User: The target is Biogenesis AIM24 protein, from Streptomycetaceae.

Target sequence: MIEELGDRWLIRLRGNPVLAVRRTEAALSVTFADEVVLTIAGPALLTEGPATAPGAAAVTGDGWGRLVGSTVLSAVAFKSGALRLVFSTGHHLNVGGAEPGTEASLQKPGVFCWSCRPGGSAMEILGAGD

Starting nanobody, numbered sequentially along the chain: QVQLVESGGGLVQAGGSLRLSCAASGRTSSIPSSGWFRQAPGKEREFVAVVVILFDRTDYAHSVKGRFTISRDNAKNTVYLQMNSLKPEDTAVYYCAVKAFGDDGGYEYYWGQGTQVTVSS

In silico complex, binder last:
Amino acid sequence: MIEELGDRWLIRLRGNPVLAVRRTEAALSVTFADEVVLTIAGPALLTEGPATAPGAAAVTGDGWGRLVGSTVLSAVAFKSGALRLVFSTGHHLNVGGAEPGTEASLQKPGVFCWSCRPGGSAMEILGAGD
Amino acid sequence: QVQLVESGGGLVQAGGSLRLSCAASGRTSSIPSSGWFRQAPGKEREFVAVVVILFDRTDYAHSVKGRFTISRDNAKNTVYLQMNSLKPEDTAVYYCAVKAFGDDGGYEYYWGQGTQVTVSS
């Protein structure tokens, strides 16, 4: 499920579909198949294409719902503290930060938990799931 | 590739108010949060306020809660710090700062040049 490289963790989610996106005033969750859930309560940016591209624009409001029915193309947790997902729609999602108010996680219960909080991020590998 | 320009600093009497502005240009679409820091002579730079853009959620250093308000203008890529009930201990250079997502999955850090705030007793 999780492959460690020198500067990042690869998370084997390729082909996993997005089932739901839910947003409250304080948090946003993305539910995938296989009990995988991304929860965001801090800095995050969803863009059409790479966030570093010239003219990249943040997706706002109801636009997050366009992810429903798409699949994951890649999922990477950088040891520098960010999480990036790329979706079949061409959207890129970047999550993370270390400043006050930061909170996010990507987890499959009993298998792995990536999280970030003020001060940094951590990857916990809990089991042998895929 | 993010440039930050602060303005609005100056000299003010204790109890007075100032509004700082931070205008961002360049790759502003890659900025998930914006903040203010300050540094008084002989002291370490300290956190003042932050806004998390996705939720428009704010947080503050304890020493400024209730007196300072961070806000942003959605259309202008500009972040403000409204400073009320100013005290001499608020005297410092105030820096706007952003973290932007980089290609290598980290944050790239950008700072303005700073604007002096001096509060006289």

All structures, and all verdicts on whether binding rises, falls or holds, are computed rather than measured.

What does G102Y do in the binder's CDR3?

Reply: It is predicted to be strongly deleterious. G102 only grazes the target's T52, and with tyrosine the model finds no reliable binding arrangement. There may be too little room for a ring.

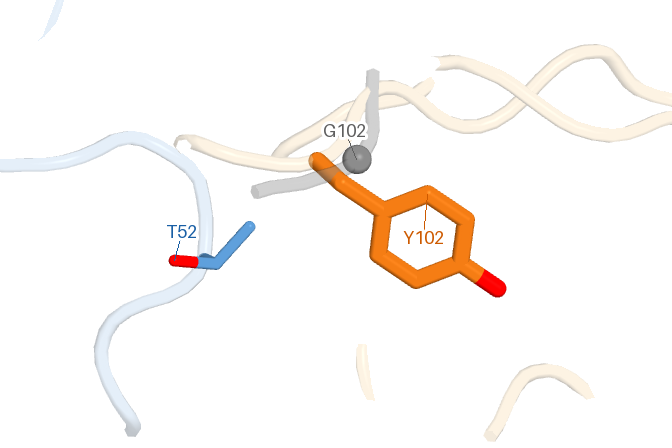
G102Y overlaid on the starting pose near T52, with the old side chain gray, the new one orange and target residues blue. Here and below, any dashes link polar atoms that lie close in one sampled model; the text follows the consensus of the predictions, so the two can differ.

User: What about P32V in CDR1?

Reply: It scores far below the starting design. P32 rests against the target's P43, whereas the valine mutant has no dependable pose. Proline restricts the backbone, so it may hold this loop in shape.

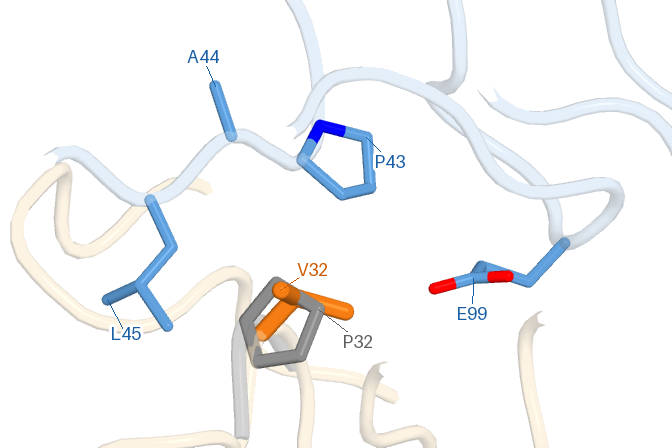
P32V overlaid on the starting pose, with target P43, A44, L45 and E99.

User: And F101K in CDR3?

Reply: The modelled interface deteriorates sharply. F101 lies against the target's L45, A82, N94 and V95, a largely nonpolar patch of strand residues. Lysine yields no convincing complex, plausibly because its charge is poorly accommodated there.

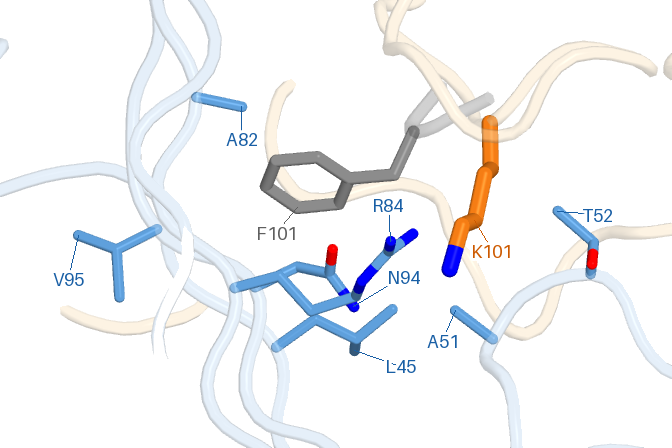
F101K overlaid on the starting pose, with target L45, A82, N94 and V95.

User: How does P32L fare?

Reply: It comes out far behind in the prediction. Leucine is nonpolar like the proline that meets target P43, but it lacks the ring, and the binder's placement becomes uncertain.

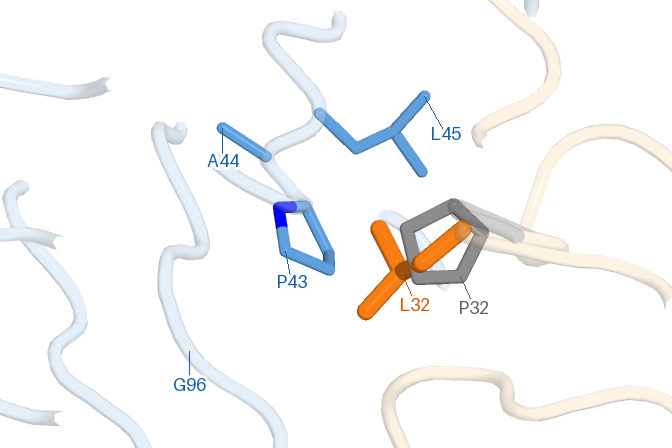
P32L overlaid on the starting pose, with target P43, A44, L45 and G96.

User: What happens with F101Y?

Reply: This mutant is much less likely to bind, by the model. It only adds a hydroxyl to the ring lying on target L45, A82, N94 and V95, yet no reliable pose emerges. The patch may have neither room nor a partner for that group.

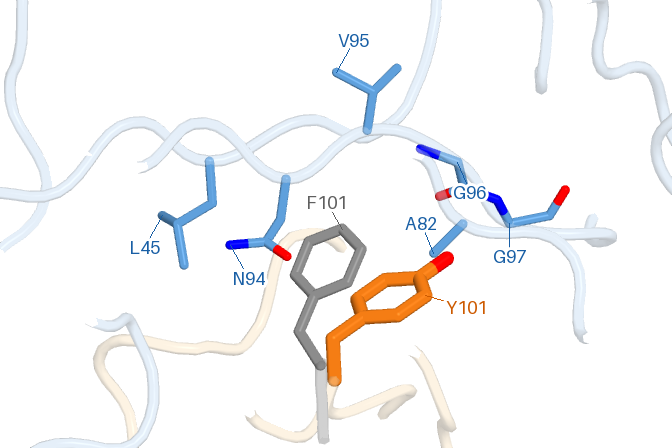
F101Y overlaid on the starting pose, with target L45, A82, N94 and V95.

User: And F101H?

Reply: It is predicted to be strongly deleterious. Histidine offers the same patch a smaller, more polar ring, and the model cannot settle on a complex. Taken together, these replacements suggest a need for phenylalanine's shape and wholly nonpolar side chain.

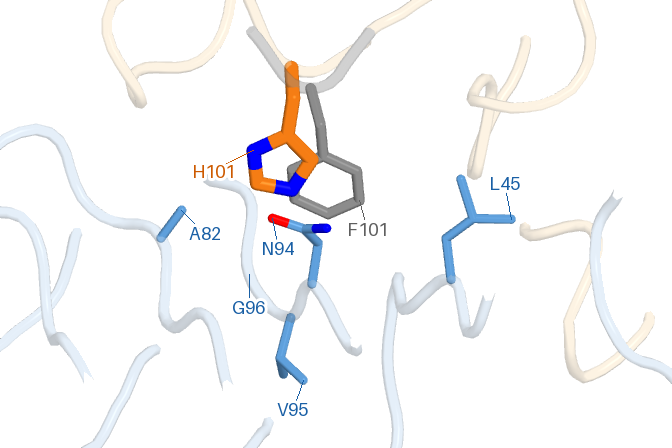
F101H overlaid on the starting pose, with target L45, A82, N94 and V95.

User: What does S29V do in CDR1?

Reply: It is predicted to be neutral. S29 hydrogen-bonds to the backbone of target A56, while valine instead nestles against A56, A57 and A58. Nonpolar contact with this alanine-rich loop seems to offset the lost bond. The starting design remains the current lead.

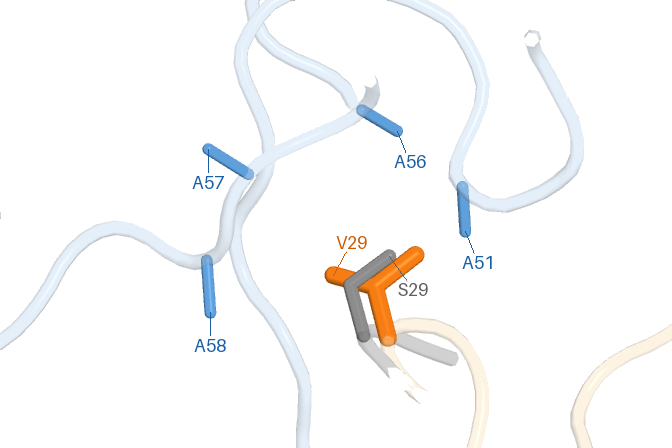
S29V with target A51, A56, A57 and A58.

User: What about I31G in CDR1 together with D104N in CDR3?

Reply: The pair scores far below the current lead. I31 only brushes target L45, as D104 does F78 and S80, yet the mutant has no trustworthy pose. Such light contacts do not explain the result, and neither replacement can be singled out.

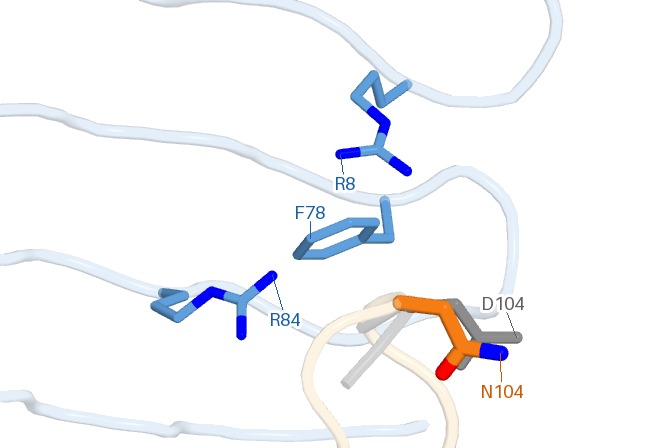
D104N with target R8, F78 and R84.

User: How does R57Y in CDR2 fare?

Reply: It comes out behind in the prediction. R57 hydrogen-bonds to the backbone of target A41 and G101, and tyrosine leaves the docking uncertain. A rigid ring probably cannot match arginine's flexible reach and multiple hydrogen-bond donors.

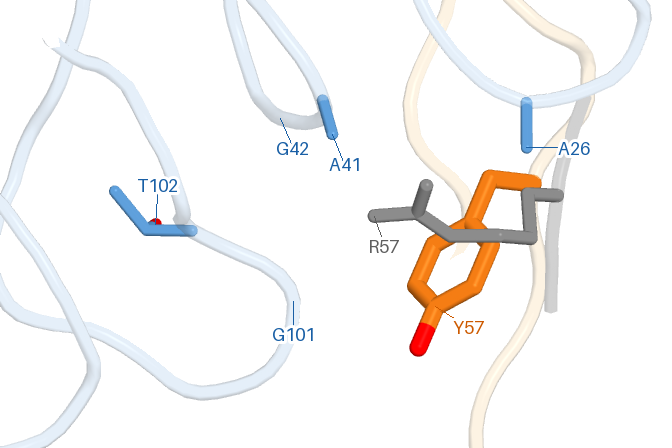
R57Y with target A26, A41, G42 and G101.

User: And R27H in CDR1?

Reply: The modelled interface improves. R27 leans on target T52 and hydrogen-bonds to its backbone. Histidine still leans on T52 but bonds to the backbone of A51, and the binder's R57 gains contact with target G101. A compact polar ring may fit this loop more closely. This mutant becomes the current lead.

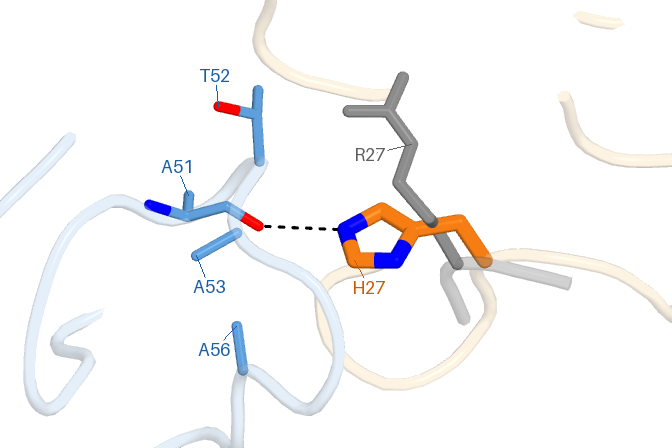
R27H with target A51, T52, A53 and A56.

User: What does P32I do?

Reply: It scores far below the current lead, where P32 touches target P43 and L45. Isoleucine, like valine and leucine, gives no dependable pose, which suggests that nonpolar bulk cannot stand in for proline's geometry.

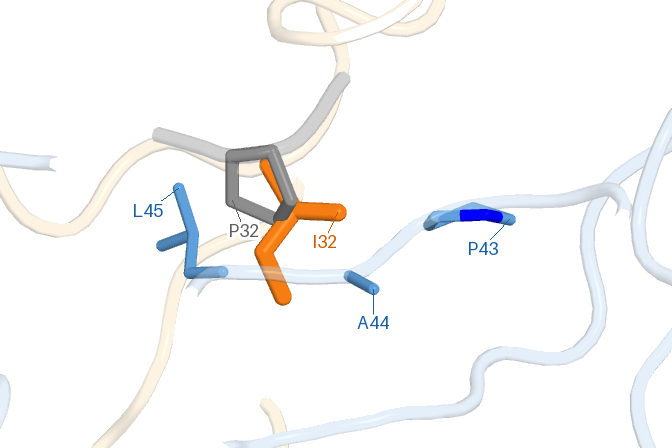
P32I overlaid on the earlier pose, with target P43, A44 and L45.

User: What about D59N in CDR2?

Reply: It is predicted to be strongly deleterious. D59 makes only glancing contact with target P100 and G101, but with asparagine no convincing complex forms in the model. The contacts do not account for so large an effect.

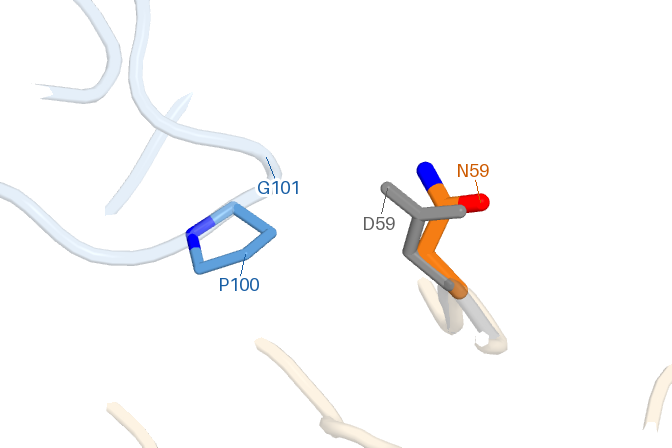
D59N overlaid on the earlier pose, with target P100 and G101.

User: And D59Y together with K99R in CDR3?

Reply: The pair comes out ahead in the prediction. Y59 lies against target P100 and G101, which aspartate only skimmed, and aromatic rings often sit well on proline. The binder's R99 keeps lysine's salt bridge to target E99 and gives up a hydrogen bond to the G96 backbone, but now rests along G97, A98 and E99.

Meanwhile, the binder's R57 moves from target G101 to A26, and its Y107 gains contact with target A82. Either replacement or both could be responsible, and both join R27H in the current lead.

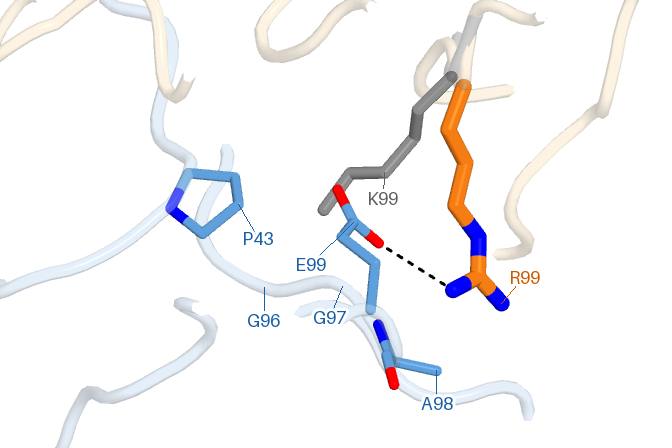
K99R with target G96, G97, A98 and E99.

User: How does R57F fare?

Reply: It is less likely to bind, by the model. R57 hydrogen-bonds to the backbone of target A26 and A41, whereas phenylalanine makes no lasting contact. The binder's V50 gains contact with target E99, but its F55 loses G42 and its R99 loses A98. As with tyrosine, losing arginine's hydrogen bonds is a likely cause.

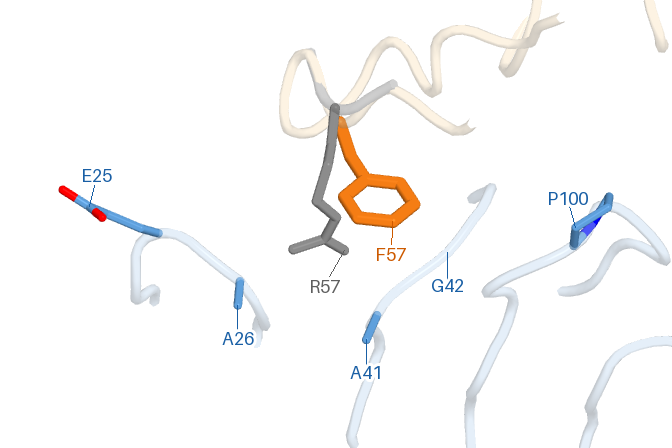
R57F with target E25, A26, A41 and G42.

User: What happens with F55Y in CDR2 plus D104L?

Reply: The modelled interface deteriorates severely. F55 sits among the target's A26, A27, L28, I40, A41 and G42, while D104 hydrogen-bonds through its own backbone to target S80. The mutant has no reliable pose. A hydroxyl may be unwelcome in that nonpolar pocket, or leucine may disturb CDR3, but their effects cannot be separated.

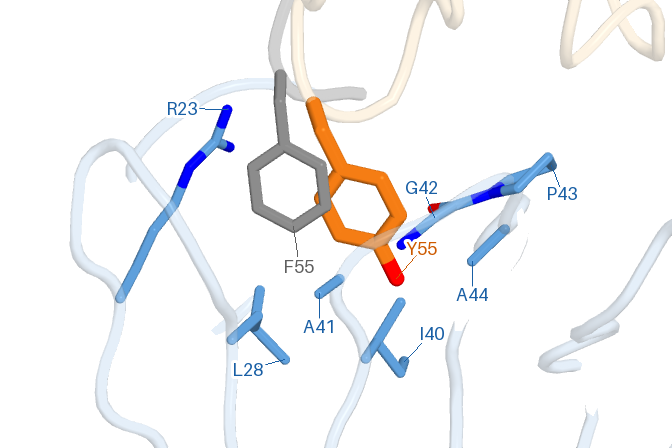
F55Y overlaid on the earlier pose, with target L28, I40, A41 and G42.

User: And R99G?

Reply: It scores far below the current lead. Glycine removes the side chain that lies along target G97, A98 and E99 and forms the salt bridge, and the model cannot place the binder with confidence. Lysine and arginine both support a pose, so a long, positive side chain appears important.

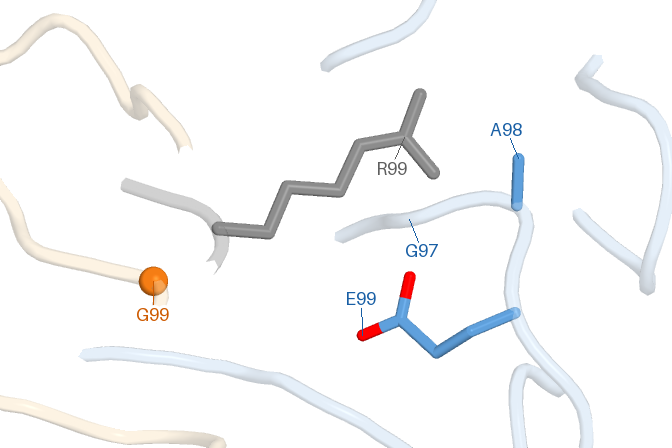
R99G overlaid on the earlier pose, with target G97, A98 and E99.

User: What does G102A do?

Reply: It is predicted to be beneficial, and becomes the current lead. Alanine keeps glycine's backbone hydrogen bond to target R84. The binder's S33 gains packing against target E99, and its R99 bonds to the G96 backbone while losing A98. F55 also loses target A26. Since the residue's own contact is unchanged, a methyl group may help by steadying CDR3 where tyrosine seemed too large.

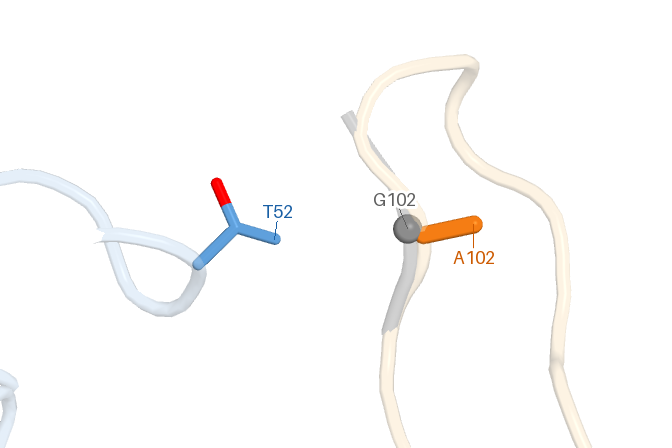
G102A with target T52.

User: Which design is best overall, and what does this target want?

Reply: The best carries R27H, D59Y, K99R and G102A. It scores far above the start, and its predicted interface is confident.

Final sequence: QVQLVESGGGLVQAGGSLRLSCAASGHTSSIPSSGWFRQAPGKEREFVAVVVILFDRTYYAHSVKGRFTISRDNAKNTVYLQMNSLKPEDTAVYYCAVRAFADDGGYEYYWGQGTQVTVSS

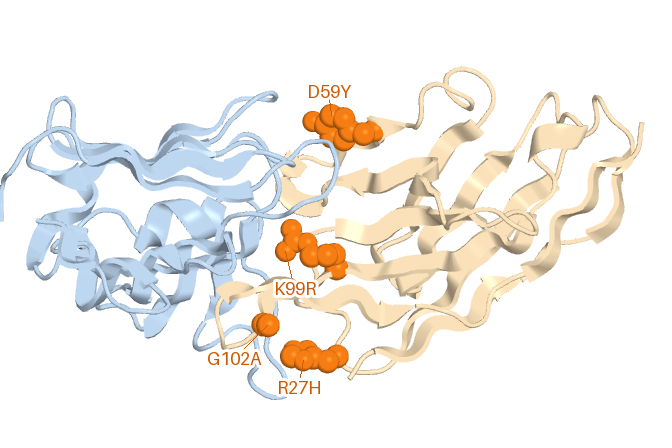
The final complex, with the target pale blue, the binder pale orange and side chains that differ from the start as orange spheres.

The predictions favor phenylalanine at binder position 101, against target L45, A82, N94 and V95. The binder's F55 fills another nonpolar site around target L28 and I40, although it is never replaced alone. Its L54 meets target W64, and its Y107 covers target G81, A82, G96 and G97, both untested.

For polar contacts, the predictions favor a long, positive side chain at binder position 99 facing target E99, arginine at 57 to reach target backbone around A26 and A41, and histidine at 27 beside target T52. Tyrosine at 59 covers target P100 and G101, with support only in combination with K99R.

Within the binder's loops, they favor proline at 32 and a small alanine at 102, while 29 accepts serine or valine. They argue against polar or charged groups at 101, aliphatic substitutes at 32, aromatic rings at 57, asparagine at 59, glycine at 99 and a bulky tyrosine at 102.